The target is DNA-directed RNA polymerase subunit epsilon from Bacillaceae.

Target sequence: MVFKVYYQEDPKNVPVREHTQVIYVEGESEREVRDKIKDFPYNIEYVEAVTGAYYEYEKKNKEDFNVLELG

Starting antibody Fv (VH and VL, each numbered sequentially): VH: EVQLVESGPALVKPTQTLTLTCSFSGFSLSTSSVFISWIRQPPGKALEWLALIYISSSSNYITYSSSLKTRLTISKDTSKSQVVLTMTNMDPVDTATYYCARLTFIGSNRKPALDLWGRGTLVTVSS VL: QPVLTQPPSASGTPGQRVTISCSGSSSNIRSYFVSWYQQVPGTAPKLLIYGNSNRASGVPDRFSGSKSATSASLAISGLQSEDEADYYCAAIKIFNKIYVVFGGGTKLTVL

Here is the predicted structure of the unmutated complex.
């Protein structure tokens, strides 16, 4: 399954936080995805599964679309 | 058996386009994301990152060095297990050893690294 | 993208501890993973440290790495003559945009 991860860079990394950013991570559940990236230097706001037409829409409409597979 | 091998011309004239091929073999593409990256090193000078491309699926994800992006094109042919870098308008300052390397996520904590490097290929740019 | 500054050279005698710094001169490196590479003259770089502080397979535990908000450090304890090489830090961005930036390199001489 693919999960859309909504995150912000740590306030200490960026003087002004302007907007939420998104990355896509492969996993079996939201909990598993959060565990895979828990030590990454980012503030995770929200994680949601991306399936079906929503997934195909995101993939088709993002030139830099990439799914991280962390094992 | 895991290998990366660079190939291309040893000599290029100024203004010509350089084409380099990275042939890769012996590593799994199904368990975690794998990228092929190009790095160069002028003689006696520092490593310089050039570009990377995602190779784990048919998806195209590519990034370039900001200072060189107008001169670089990276592509892949996964059926041949190859990544190709093209660099336009070569100049003597571009004389360097060119490496391809694997970027992937390693260890139980899944951290990124350039964990496998080819031996490099020297490209000399001279009239 | 950050600019990573390393001292151009470092030296030590066998048995000493040597540290090599890698600083983000114009920006912090909080959102980056730092890795370290050893390059023996005439050879390709070899991974030593990844994810700021993790040793790659086969790397002796006398090599260690650390990172703060603005800098990273490679430490070599029990210095040996075979440690004479060039050492490069690299910052790897994974979220938002994936890219790599290398430091300028440090030539380590074992006296």
């Amino acid at each position: 399954m693919v999960f859309k991860v909504y995150y912000q860079e740590d306030p200490k990394n960026v003087p002004v936080r302007e907007h939420t950013q998104v990355i896509y991570v492969e996993g079996e559940s939201e909990r598993e995805v959060r565990d895979k990236i828990k030590d990454f230097p980012y503030n995770i706001e929200y994680v949601e599964a991306v399936t079906g037409a929503y997934y195909e829409y995101e993939k088709k409409n993002k030139e830099d679309f990439n799914v991280l597979e962390l094992g | 058996e895991v290998q990366l091998v660079e190939s291309g011309p040893a000599l290029v004239k100024p203004t010509q386009t350089l084409t380099l091929t990275c042939s890769f073999s012996g590593f799994s593409l199904s368990t975690s994301s794998v990228f092929i990256s190009w790095i160069r090193q002028p003689p006696g000078k520092a490593l310089e990152w050039l570009a990377l491309i995602y190779i784990s699926s048919s998806s195209n994800y590519i990034t370039y060095s900001s200072s060189l992006k107008t001169r670089l094109t990276i592509s892949k042919d996964t059926s041949k297990s190859q990544v190709v870098l093209t660099m336009t308008n070569m100049d003597p300052v571009d004389t360097a050893t060119y490496y391809c390397a694997r970027l992937t996520f390693i260890g139980s904590n899944r951290k990124p690294a350039l964990d496998l490097w080819g031996r490099g290929t020297l490209v000399t740019v001279s009239s | 993208q950050p600019v990573l500054t390393q001292p151009p050279s470092a030296s030590g005698t066998p048995g000493q501890r040597v540290t090599i710094s890698c600083s983000g001169s114009s920006s912090n490196i909080r959102s980056y993973f730092v890795s370290w590479y050893q390059q023996v003259p005439g050879t390709a770089p070899k991974l030593l440290i990844y994810g700021n502080s993790n040793r790659a397979s086969g790397v002796p535990d006398r090599f260690s790495g650390s990172k703060s908000a603005t800098s990273a450090s490679l430490a070599i304890s029990g210095l040996q003559s075979e440690d004479e090489a060039d050492y490069y830090c690299a910052a790897i961005k994974i979220f938002n945009k994936i890219y790599v930036v290398f430091g300028g390199g440090t030539k380590l001489t074992v006296l």

All structures and effects on binding described here come from computation, not from experiment.

The first variant swaps F to Y at VH position 35 (CDR-H1) and N to V at VH position 109 (CDR-H3), and is predicted to boost binding. VH F35 only grazes target N66, whereas tyrosine, with its added hydroxyl, hydrogen-bonds to it. VH N109 hardly reaches target F40, and the valine has no stable partner. Elsewhere, VL I94 gains a backbone hydrogen bond to target Y42, while VH S32 and K111 lose contact with target L70 and F40, respectively. Neither swap can be credited alone, and both enter the baseline.

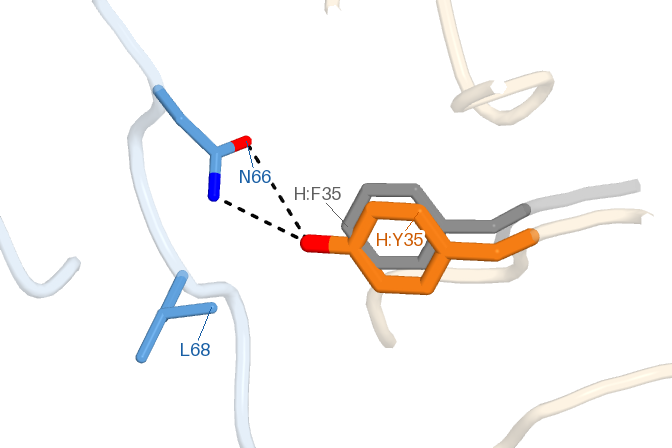
VH F35Y beside target N66 and L68, with the old side chain in gray, the new one in orange and target residues in blue. In every panel, a dashed line is a polar contact in that particular model; the text counts only contacts that most of the models share.

Swapping R to K at VH position 110 (CDR-H3) and K to L at VL position 93 (CDR-L3) is predicted to be very harmful. VH R110 lies against target K36 and L70 and hydrogen-bonds to the backbone of L70 and G71, while VL K93 forms a salt bridge with target E9. The variant cannot be placed reliably. Lysine lacks arginine's broad hydrogen-bonding group and leucine has no charge, so either loss could matter.

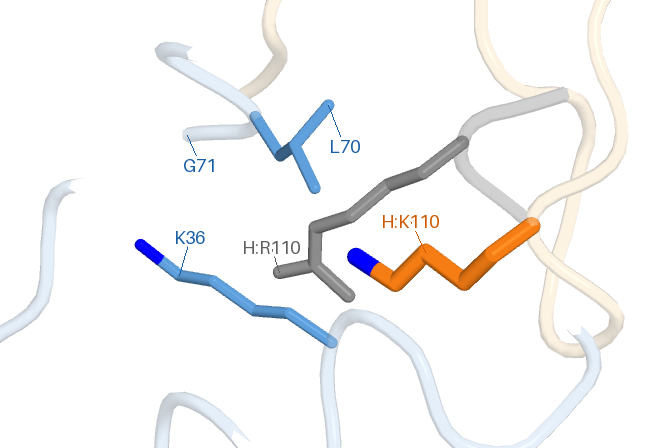
VH R110K with target K36, L70 and G71.

With S to A at VH position 33 (CDR-H1) and Y to R at VH position 54 (CDR-H2), binding is predicted to diminish. Alanine keeps the backbone pairing with target E69 but loses the serine's other hydrogen bond to it. Where the tyrosine only brushes the target, arginine forms a salt bridge with E69 and hydrogen bonds to N66 and the V67 backbone. These added contacts do not explain the decline, and the baseline stands.

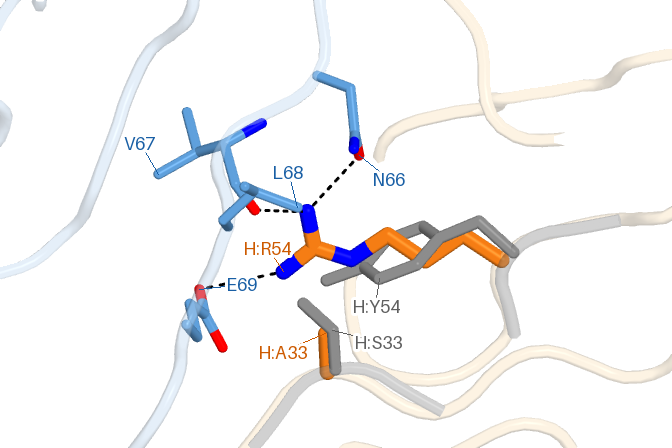
VH Y54R and S33A with target N66, V67, L68 and E69.

On its own, K to R at VL position 93 is predicted to be harmless, though no improvement. Arginine merely skims target E9 and Y42, so the salt bridge goes, as does the backbone bond from VL I94 to target Y42. That salt bridge therefore looks dispensable, at least while the position stays positive. The baseline keeps lysine.

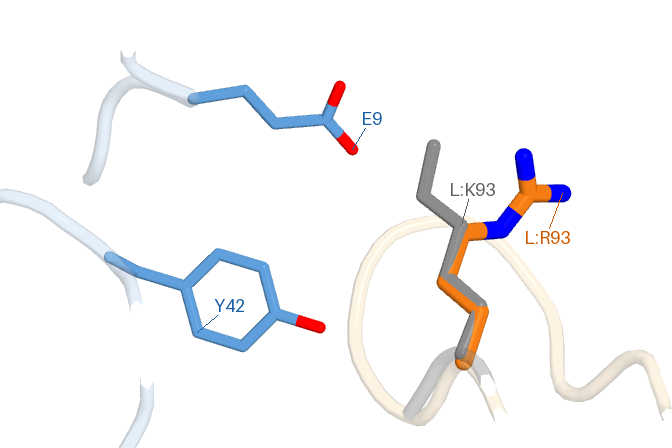
VL K93R with target E9 and Y42.

The swap of Y to N at VH position 61 (CDR-H2) is predicted to be harmful. The tyrosine rests against target D64 and N66, near the C-terminus, and without it the model settles on no dependable arrangement. Asparagine is probably too small to replace the ring's surface.

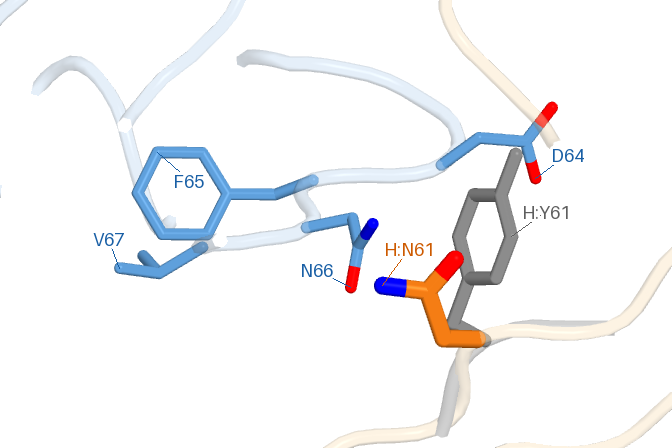
VH Y61N, overlaid on the baseline pose, with target D64, F65, N66 and V67.

Changing F to E at VL position 95 (CDR-L3) is predicted to diminish binding sharply. The phenylalanine sits among target Y7, I23, I37, F40, Y42 and L68, and its backbone hydrogen-bonds to Y42. The glutamate variant has no trustworthy binding mode, plausibly because burying a charge among these hydrophobic side chains is costly.

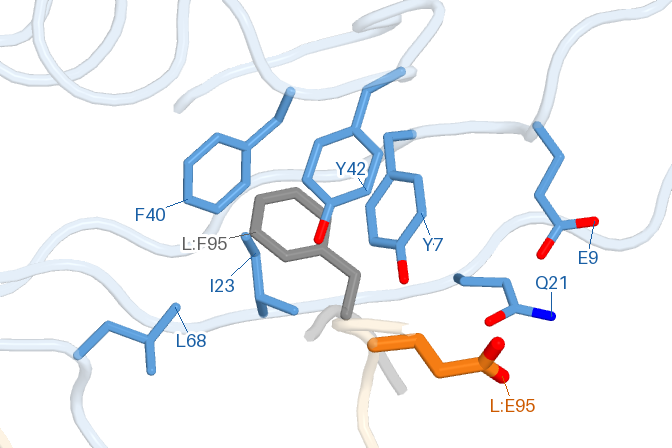
VL F95E with target Y7, I23, F40, Y42 and L68.

A variant with F to W at VL position 33 (CDR-L1) and F to Y at VL position 95 is predicted to be very harmful. VL F33 normally covers target F40 and P41, next to the pocket holding VL F95, but here the docking is uncertain. Both replacements remain aromatic, so extra bulk or a buried hydroxyl may be the trouble.

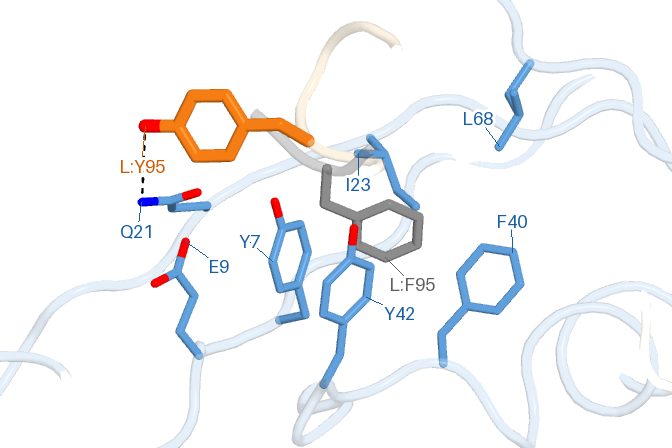
VL F95Y with target Y7, I23, F40, Y42 and L68.

For S to R at VH position 33, the predicted effect is helpful. Arginine trades the serine's hydrogen bonds to the target E69 backbone for a salt bridge with E69 and contact with G71, a likely fit for this acidic end of the target. VH Y35 switches its hydrogen bond from target N66 to the E69 backbone, VH Y54 now touches and hydrogen-bonds to E69, and VH Y61 leaves target D64. The baseline takes on R33.

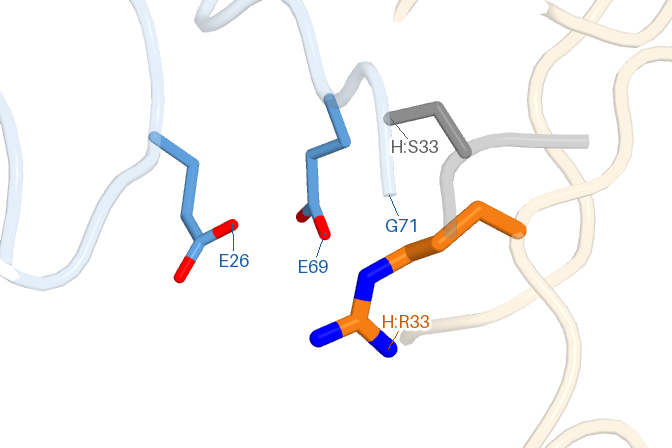
VH S33R, with the old binder overlaid on the new pose, near target E26, E69 and G71.

Pairing S to N at VL position 31 (CDR-L1) with F to Y at VL position 95 is predicted to diminish binding greatly. Both original residues make backbone hydrogen bonds with target Y42, and the variant finds no convincing placement. Tyrosine at 95 now appears in two poor variants, which suggests that the pocket dislikes a hydroxyl, although that swap is never tested alone.

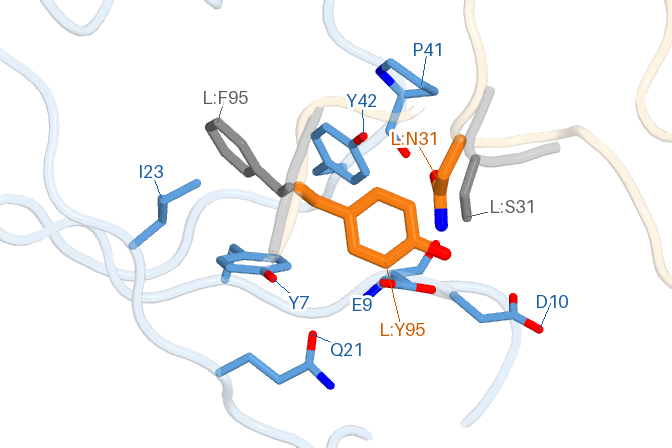
VL F95Y and S31N, overlaid on the baseline pose, with target Y7, E9, I23, P41 and Y42.

Two neighboring CDR-L1 swaps, Y to F at VL position 32 and F to Y at VL position 33, are predicted to be very harmful. VL Y32 has only marginal contact with target P41, while VL F33 lies against F40 and P41. The new complex is too uncertain to read. Position 33 may be unable to take anything larger or more polar than phenylalanine, but the hydroxyl lost at 32 could also count.

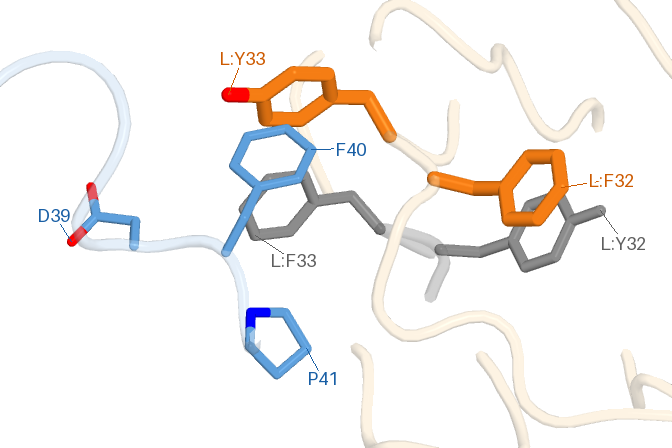
VL F33Y and Y32F with target D39, F40 and P41.

A large drop in binding is predicted for S to D at VH position 108 (CDR-H3) with I to L at VL position 94 (CDR-L3). Aspartate, like serine, stays at the fringe of target D35 and K36 in the helix. Leucine preserves the contact with target F40 and the backbone bond to Y42. VH R110, however, loses a backbone hydrogen bond with target K36. Repulsion from D35 might disturb the loop, but the contacts explain little of so large an effect.

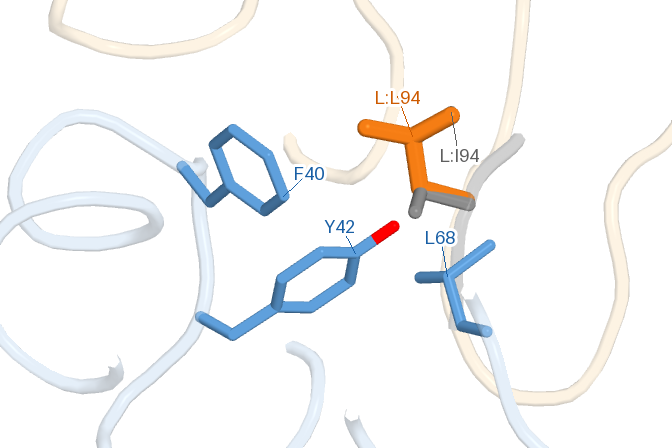
VL I94L with target F40, Y42 and L68.

The combination of Y to H at VH position 54 and F to R at VH position 105 (CDR-H3) is predicted to be strongly harmful. In the baseline, VH Y54 hydrogen-bonds to target E69 and VH F105 leans on target L70. The variant's position on the target is unresolved. A charge facing leucine is a plausible cause, though the histidine may contribute.

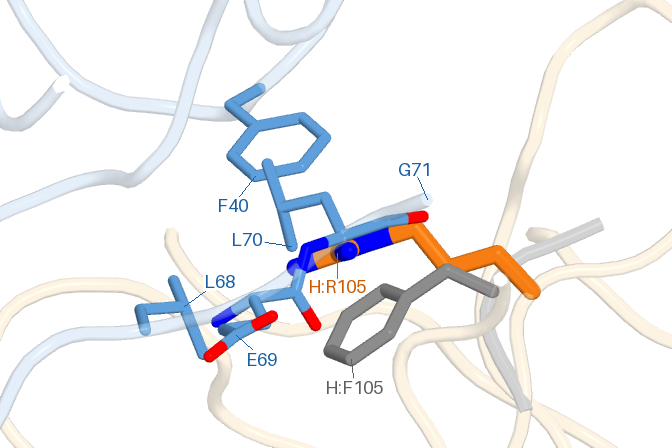
VH F105R, overlaid on the baseline pose, with target F40, L68, E69, L70 and G71.

By itself, F to S at VH position 105 is predicted to diminish binding severely. Serine is too small to cover target L70 as the ring does, and no reliable complex emerges. This isolates the position and suggests that it needs a large hydrophobic side chain.

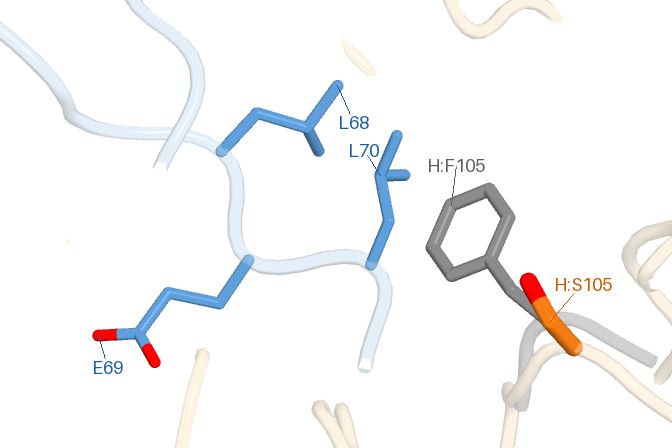
VH F105S, overlaid on the baseline pose, with target L68, E69 and L70.

Swapping S to I at VH position 108 and S to G at VL position 31 is predicted to do considerable harm. The VH serine scarcely meets target D35 and K36, and the VL serine has a backbone bond with target Y42. The modelled docking becomes unreliable. Isoleucine may crowd the helix, or glycine may loosen CDR-L1, but the two cannot be separated.

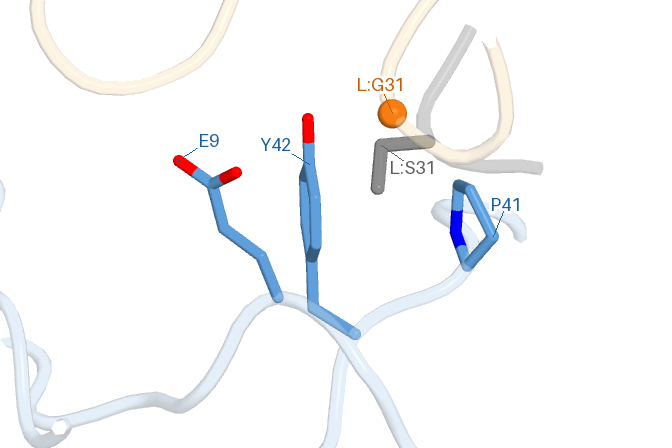
VL S31G with target E9, P41 and Y42.

With R to S at VH position 33 and I to D at VL position 98 (CDR-L3), the predicted effect is very harmful. The swaps remove the arginine that pairs with target E69 and the isoleucine that touches target L68, leaving no credible pose. Earlier baselines dock with serine at 33, so a charge beside L68 is the likelier main cause.

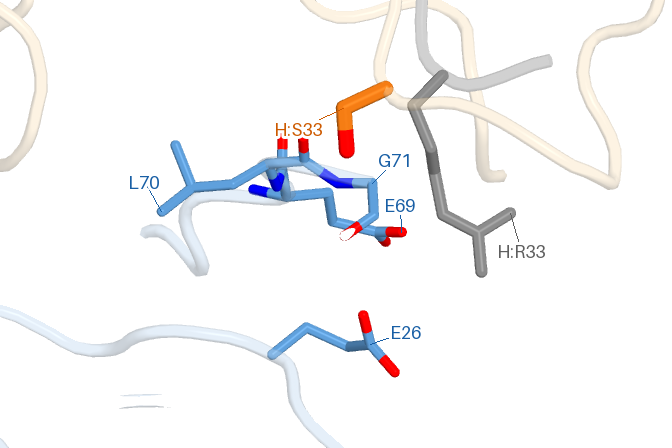
VH R33S, overlaid on the baseline pose, with target E26, E69, L70 and G71.

Together, Y to K at VH position 35 and I to V at VL position 94 are predicted to be harmless, leaving binding about level. Lysine keeps the hydrogen bond to the target E69 backbone, and valine keeps the F40 and Y42 contacts while adding L68. VH R33 gains a salt bridge with target E26, and VH S56 hydrogen-bonds to E69 as VH Y54 lets go. Preserving the main contacts probably explains the tolerance. Neither swap is kept.

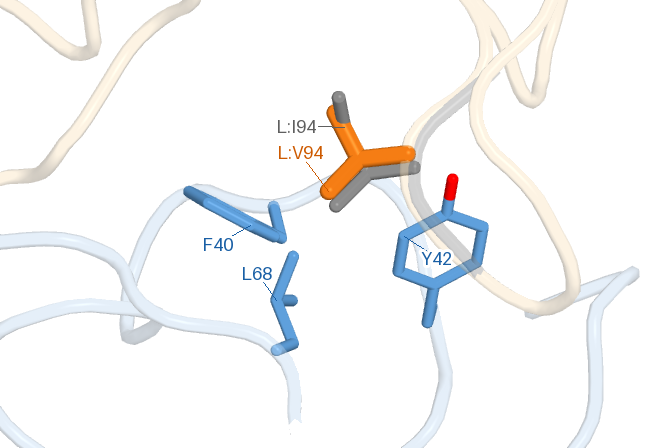
VL I94V with target F40, Y42 and L68.

The variant with Y to N at VH position 54 and N to P at VL position 96 (CDR-L3) is predicted to boost binding. Asparagine retains the hydrogen bond to target E69 without the ring's packing. Proline gives up a backbone bond with target Y7 and only lightly contacts Y7 and I23, but it may stiffen the loop carrying VL F95. VH R33 moves its salt bridge from target E69 to E26, VH S57 hydrogen-bonds to E69, and VH V109 loses contact with target F40. Both swaps enter the baseline, with their separate effects unknown.

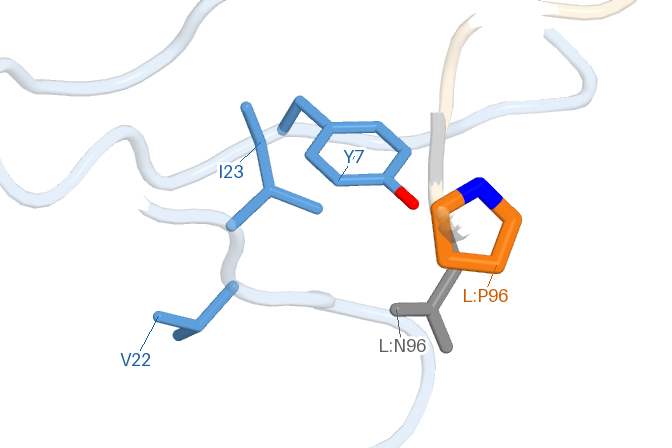
VL N96P with target Y7, V22 and I23.

This baseline is the best design overall, carrying VH R33, Y35, N54 and V109 and VL P96. It is predicted to bind far better than the start, with moderate confidence in the modelled interface.

Final sequence: VH: EVQLVESGPALVKPTQTLTLTCSFSGFSLSTSRVYISWIRQPPGKALEWLALINISSSSNYITYSSSLKTRLTISKDTSKSQVVLTMTNMDPVDTATYYCARLTFIGSVRKPALDLWGRGTLVTVSS VL: QPVLTQPPSASGTPGQRVTISCSGSSSNIRSYFVSWYQQVPGTAPKLLIYGNSNRASGVPDRFSGSKSATSASLAISGLQSEDEADYYCAAIKIFPKIYVVFGGGTKLTVL

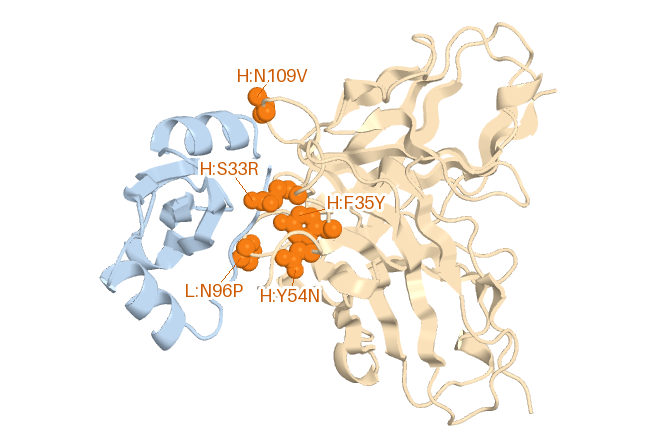
The final complex, with the target in pale blue, the binder in pale orange and side chains that differ from the start as orange spheres.

Against this target, the predictions favor phenylalanine at VL 95, filling the pocket of target Y7, I23, I37, F40, Y42 and L68, with backbone bonds from VL 31, 94 and 95 to Y42. Nonpolar side chains appear to suit the surrounding surface: VL F33 on target F40 and P41, VL I98 on L68, and VH F105 on L70. Along the target's C-terminal stretch, they favor the ring of VH Y61 near N66, arginine at VH 33 near E26 and E69, and hydrogen-bond donors at VH 35 and 54 facing E69. VH R110, bridging target K36 and the backbone of L70 and G71, looks worth keeping.

The predictions argue against a charge at VL 95 and against small polar replacements at VH 61 and 105. Less certainly, since the evidence comes from paired swaps, they disfavor larger or more polar rings at VL 33 and 95, a charge at VL 98, and replacing the serines at VL 31 and VH 108.